Engineer: The target is an HTH LysR-type domain-containing protein from unclassified Candidatus Rokubacteria, possibly just one domain of it.

Target sequence: MDLPFALTQARALDAVVRHGSFSRAAAELGLTQPAVSMQVRQLETALGLPLVERMGKRAFATRAGELLLEHSARAVRELETAVQMLQRLRGRVAGRIRIGTSASLSIYVLPPVFRSFRARHPDVELIVVTGNAPEIAHAIVANHRGRAGASPPPSWPSIR

Starting minibinder: QVLGEEKLDDLTVKLLGADSPNPTLELVLPEEAIFDPERRKRAQENILAVIDRIIEEDYREANQ

How does this design sit?

Analyst: All structures and outcomes here are computed, and none comes from a binding measurement. The binder has 64 residues, so higher numbers belong to the target. Its third strand pairs with a target strand, Leu25 and Leu27 making backbone hydrogen bonds at Arg98 and Gly100. Its first helix rests against Leu105, Tyr108 and Val109, and its second runs along Val113, Phe117 and Arg120.

Engineer: The first candidate is Ile55Tyr, in the second helix. Does it weaken predicted binding?

Analyst: No, it strengthens it, and this becomes the working design. Tyrosine keeps isoleucine's contacts with Phe117 and His121 and trades Val93 for Val124, while Asp58 gains a salt bridge to Arg92. These changes may outweigh the lost hydrogen bond from Asp52 to His121.

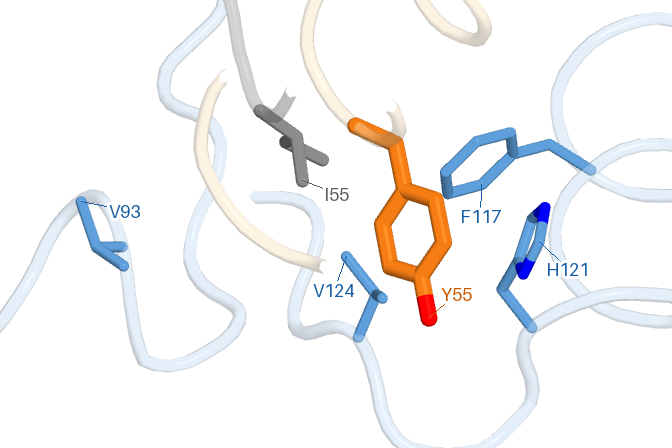
Ile55Tyr by Val93, Phe117, His121 and Val124, with the old side chain gray, the new one orange and target residues blue. Here and below, any dashes link polar atoms that lie close in one sampled model; only those that persist from model to model count as bonds in the text.

Engineer: Is Ile34Phe, in the first helix, expected to be a poorer binder than the working design?

Analyst: Yes, poorer, so it is dropped. Both side chains touch Ser104 and Val109, but the ring exchanges Tyr108 for Leu105. Compact, branched isoleucine probably fits this helical surface better.

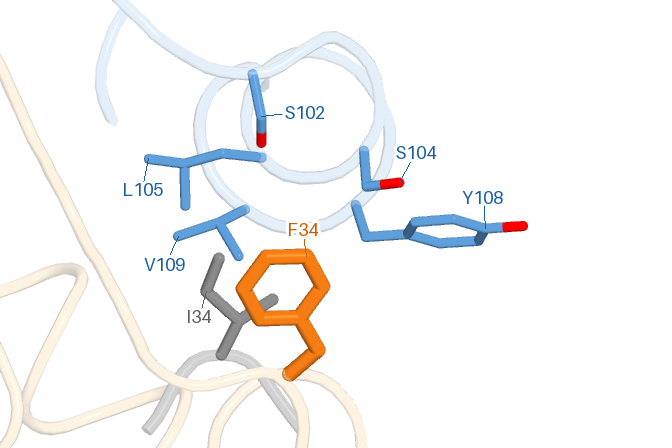
Ile34Phe near Ser104, Leu105, Tyr108 and Val109.

Engineer: Do Val28Phe, Arg40Met and Asn63Leu together leave predicted binding unchanged?

Analyst: No, it goes down, and they are discarded. Phe28 in the third strand reaches Ala133, and in the second helix Met40 keeps arginine's Val109 contact while Leu63 finds Leu89. However, the binder moves, parting Phe35 from Tyr108 and Asp58 from Arg92. No single replacement can be blamed.

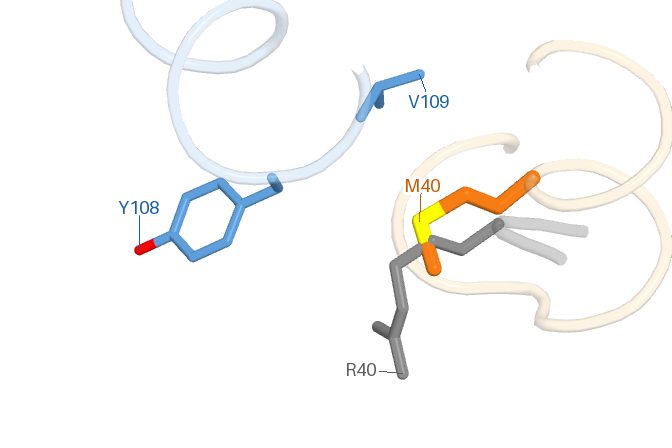
Arg40Met beside Tyr108 and Val109.

Engineer: Are Pro23Thr and Leu27Ser in the third strand, with Tyr59His in the second helix, harmful or helpful?

Analyst: Very harmful in the prediction, and none is kept. The complex has no reliable placement, so new contacts are unknown. Pro23 lay against Arg92, Tyr59 against Arg92 through Ala94, and Leu27 against Ile99. Removing hydrophobic cover from Ile99 is a plausible cause, though not an isolated one.

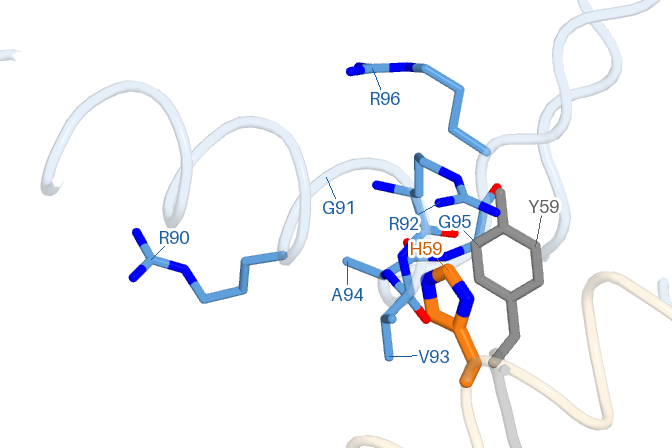
Tyr59His near Arg92, Val93 and Ala94, with the variant laid onto the earlier pose.

Engineer: Do the strand replacements Leu16Phe, Asp19Glu and Glu26Leu bring stronger predicted binding?

Analyst: No, it roughly matches the working design, which stays. Position 16 moves from Ile136 to Ile140, and Leu26 takes up Ile136 where glutamate only grazed Gly100. Position 19 holds no lasting contact either way. Hydrophobic contact seems largely redistributed.

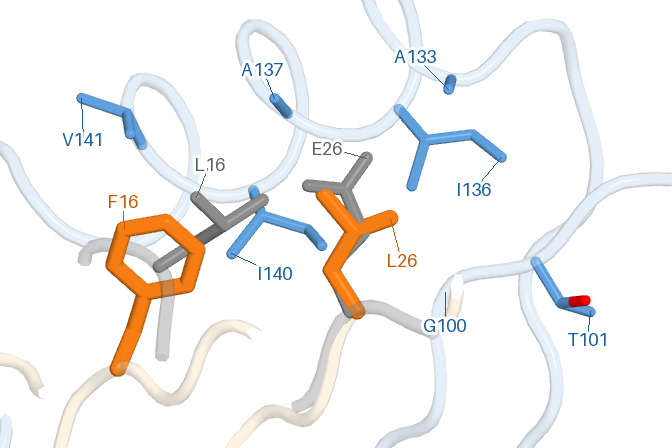
Glu26Leu and Leu16Phe near Gly100, Ile136 and Ile140, with the old binder laid onto the new pose.

Engineer: With Glu26His, Arg40Met and Gln44Tyr, is the binder expected to bind less well?

Analyst: Yes, far less well, so the set is dropped. His26 reaches Ala133, but Met40 leaves Val109. In the second helix, Tyr44 touches Pro112 and Val113 without glutamine's hydrogen bond to the Val109 backbone. Ile34 also loses Val109, and Phe35 loses Tyr108, suggesting that this whole patch loosens.

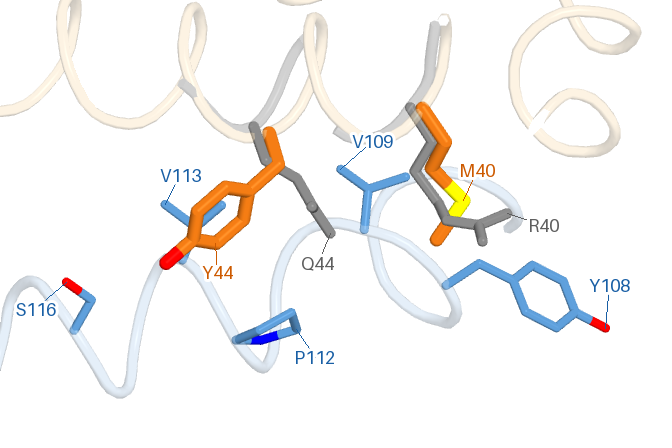
Gln44Tyr and Arg40Met around Tyr108, Val109, Pro112 and Val113.

Engineer: Does Arg40Trp alone make a weaker binder in the model?

Analyst: Yes, much weaker, with no dependable docking, and Arg40 stays. Arginine lays its flexible stem against Val109 while its charge can remain in water. A rigid indole may not fit there. Both methionine candidates also fared worse, although each carried other replacements.

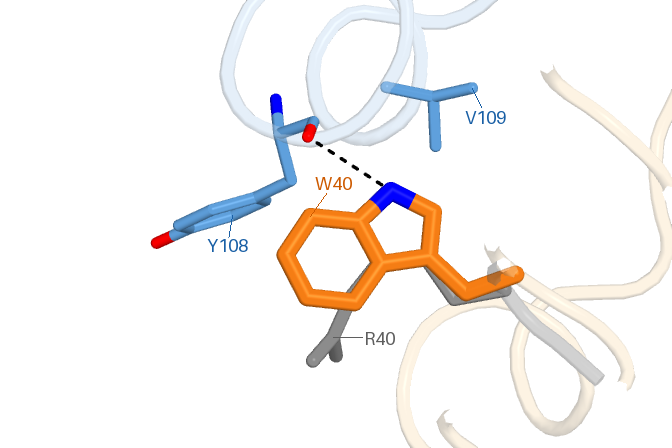
Arg40Trp next to Tyr108 and Val109.

Engineer: Is the candidate with Leu27Tyr, Gln44Leu and Asn63Gln a poorer predicted binder?

Analyst: Yes, far poorer, and it is set aside. Its placement is too uncertain to read contacts. Tyrosine might crowd Ile99, where leucine sat, and Leu44 cannot make glutamine's side-chain hydrogen bond to Val109. Asn63 only brushed Val93, so it seems the least likely cause.

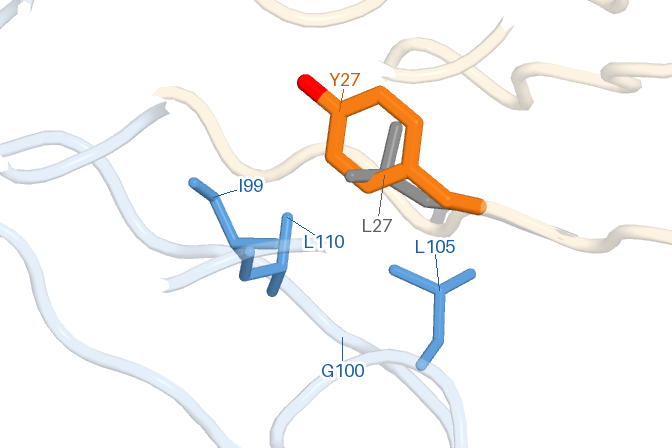
Leu27Tyr near Ile99, Gly100, Leu105 and Leu110, with the variant laid onto the earlier pose.

Engineer: Does Lys14Arg, in the second strand, leave computed binding unchanged?

Analyst: Yes, essentially, so Lys14 remains. The charge is conserved, and neither side chain steadily touches the target.

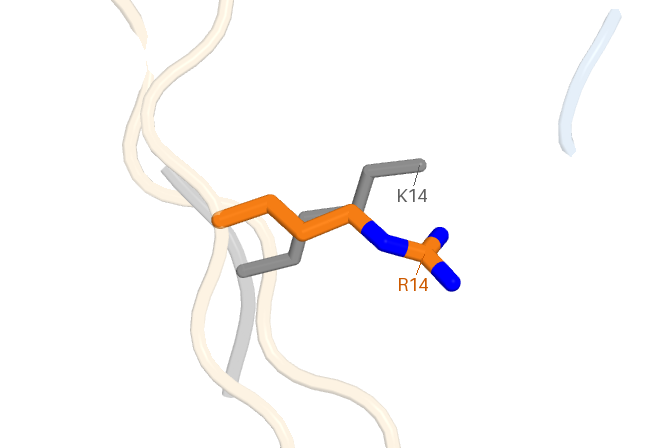
Lys14Arg, with no target residue close enough to draw.

Engineer: Are Pro23Phe, Glu26Tyr and, in the second helix, Ile51Met harmful or helpful?

Analyst: They are predicted to help, and all enter the working design. Phe23 makes backbone hydrogen bonds with Arg96 and Arg98, and Pro21 and Asn22 now bond to Arg96 too. Proline lacks a backbone NH, so replacing it plausibly extends the strand pairing. Tyr26 spreads over Gly100, Thr101, Gly131 through Ala133 and Ile136, bonding to the Gly131 backbone. Met51 adds Phe114 to isoleucine's Ile99 and Phe117. The credit belongs to the group.

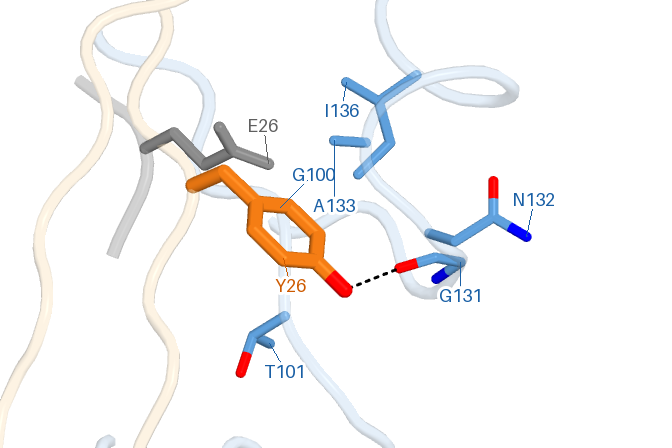
Glu26Tyr among Gly100, Thr101, Gly131, Asn132, Ala133 and Ile136.

Engineer: Do Gln1Ile, Leu27Val and Tyr59Leu strengthen predicted binding?

Analyst: No, it stays about level, and they are not kept. The N-terminal residue remains marginal. Val27 loses Leu105 but retains Ile99 and the Gly100 backbone bond, adding one to Thr101. Leu59 settles against Gly95, Ile97 and Val124, where tyrosine only skimmed nearby residues. Position 27 apparently tolerates another aliphatic residue, at least in this company.

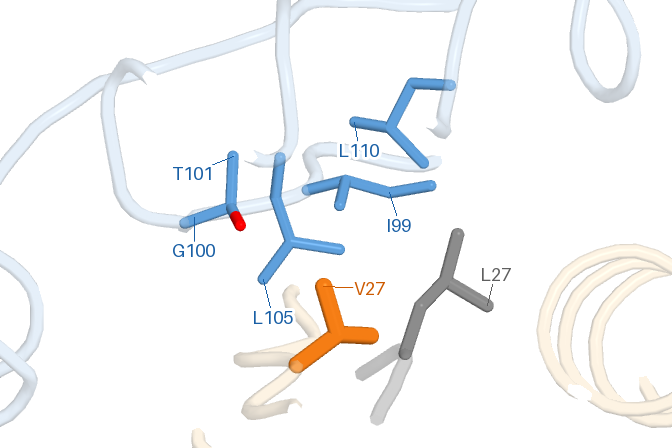
Leu27Val near Ile99, Gly100, Thr101 and Leu105.

Engineer: Is the candidate with Pro21Lys, Leu48Val and Met51Phe expected to bind less well?

Analyst: No, about as well, and the working design stands. Lys21, in a loop, keeps the Arg96 backbone bond. In the second helix, shorter Val48 holds Val113 but gives up Ser116, Phe117 and Arg120, while Phe51 adds Ile97 and Val113. The gain may offset the loss.

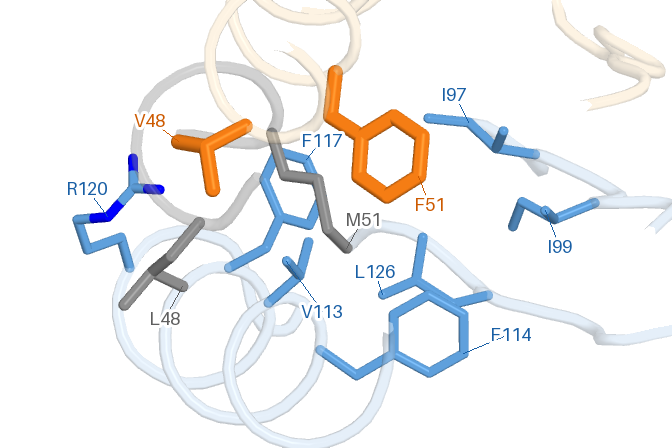
Met51Phe and Leu48Val near Ile97, Ile99, Val113, Phe114 and Phe117.

Engineer: Do Gln1Ile, Phe23Asp and Asp52Phe weaken modelled binding?

Analyst: Yes, and they are discarded. Ile1 has no lasting contact. Asp23 only brushes Arg98, and the backbone bonds from positions 21 through 23 disappear. In the second helix, Phe52 touches Phe117, Arg120 and His121 but cannot reproduce aspartate's salt bridge to Arg120 or hydrogen bond to His121. Either loss could matter.

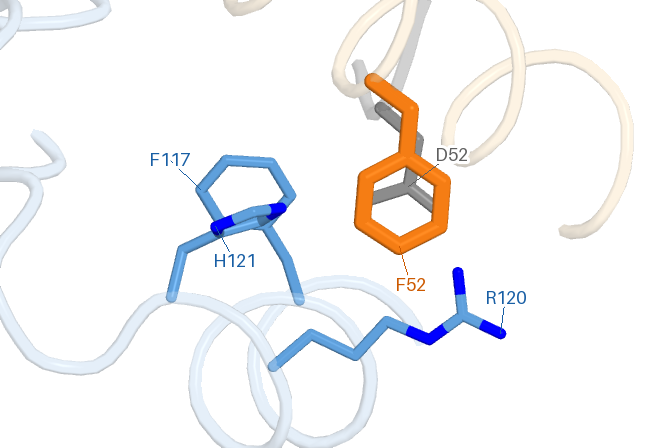
Asp52Phe beside Phe117, Arg120 and His121.

Engineer: Is the candidate with Tyr26Glu, Glu45Lys and Ala49Glu a poorer predicted binder?

Analyst: No, roughly equivalent, and it is not adopted. Helix positions 45 and 49 stay off the interface. Glu26 loses most of tyrosine's contacts, while the repositioned binder brings Met51 to Leu126 and Ile54 to Ile97. Tyrosine's broad footprint therefore looks dispensable.

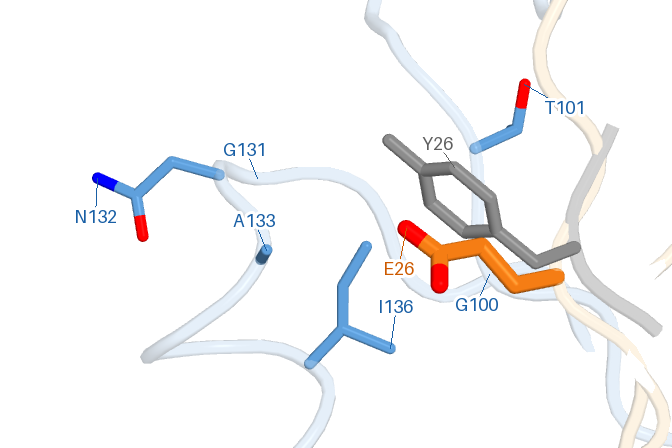
Tyr26Glu near Gly100, Gly131, Ala133 and Ile136.

Engineer: Does Thr24Glu, in the third strand, leave predicted binding unchanged?

Analyst: Yes, about unchanged, so Thr24 stays. Both residues touch Arg98 and Ile140, and the added negative charge forms no salt bridge with that arginine. Tyr26 loses its Gly131 bond at no evident cost.

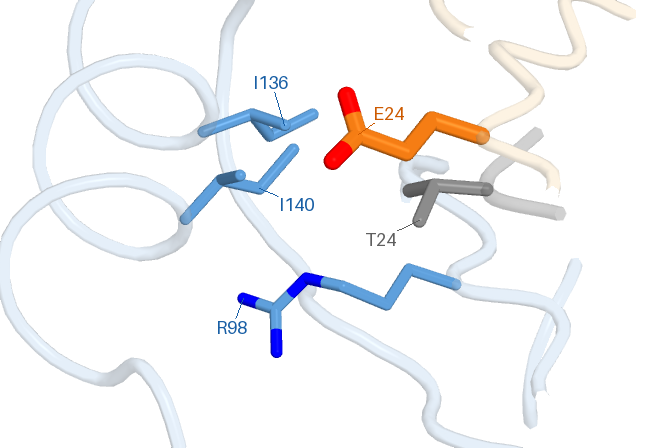
Thr24Glu by Arg98, Ile136 and Ile140.

Engineer: Are Tyr26Arg, Tyr55Ile and Tyr59His harmful or helpful?

Analyst: Helpful in the prediction, giving a new working design. Arg26 keeps only Ala133 and Ile136, and His59, like tyrosine, makes only glancing contacts. Ile55 meets Ile97, Phe117, His121 and Val124, where tyrosine had come to touch just Val124. The binder also shifts, bringing Val13, Leu15 and Leu25 against Trp156. Tyrosine helped at 55 earlier, so the preference may depend on its neighbors and the pose, but no replacement is isolated here.

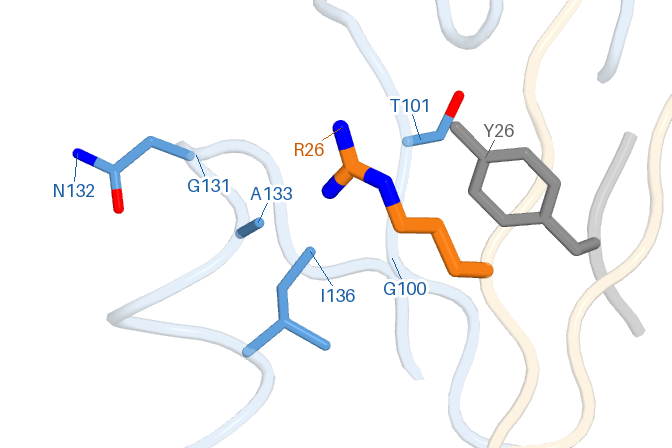
Tyr26Arg near Gly100, Gly131, Ala133 and Ile136.

Engineer: Does Asp19Asn bring stronger predicted binding?

Analyst: No, about the same, and Asp19 stays. Aspartate grazes Ala150 and asparagine grazes Thr81, so the charge seems unimportant at this fringe.

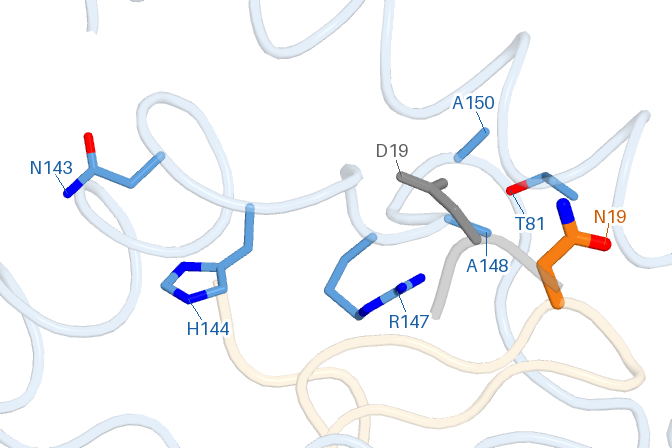
Asp19Asn near Thr81 and Ala150.

Engineer: Which design is best overall?

Analyst: The working design carrying Pro23Phe, Glu26Arg, Ile51Met and Tyr59His, with position 55 back to isoleucine. It is predicted to bind far better than the start, with a confidently modelled interface.

Final sequence: QVLGEEKLDDLTVKLLGADSPNFTLRLVLPEEAIFDPERRKRAQENILAVMDRIIEEDHREANQ

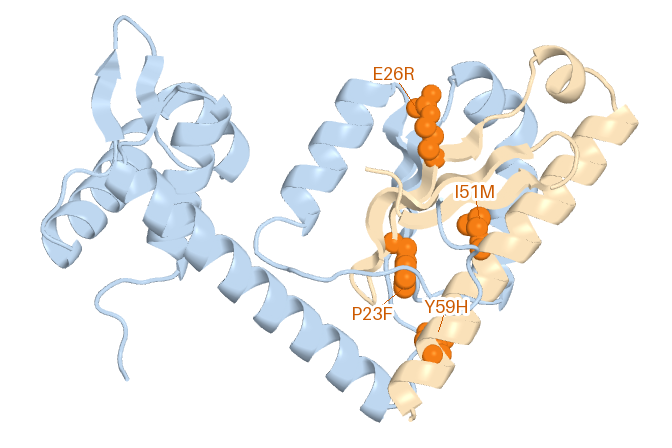
The final complex, with the target pale blue, the binder pale orange and side chains differing from the start as orange spheres.

Engineer: What does this target want from a binder?

Analyst: The predictions favor extended backbone pairing from binder positions 21, 23, 25 and 27 to target Arg96, Arg98 and Gly100. They favor phenylalanine over proline or aspartate at 23 and an aliphatic residue at 27, though both inferences rest on grouped replacements.

Along the target's helices, they favor Ile34, Arg40 and Gln44 around Val109, then hydrophobic side chains at 47, 48, 51 and 55 over the surface from Leu110 to Phe117. Asp52 supplies a charged partner for Arg120, and hydrophobic strand residues meet Trp156. Positions 14, 19, 24, 45 and 49 appear tolerant, and 26 accepts varied chemistry.

The predictions argue against large rings at 34 and 40 and, less directly, against serine or tyrosine at 27 or losing the polar groups at 44 and 52.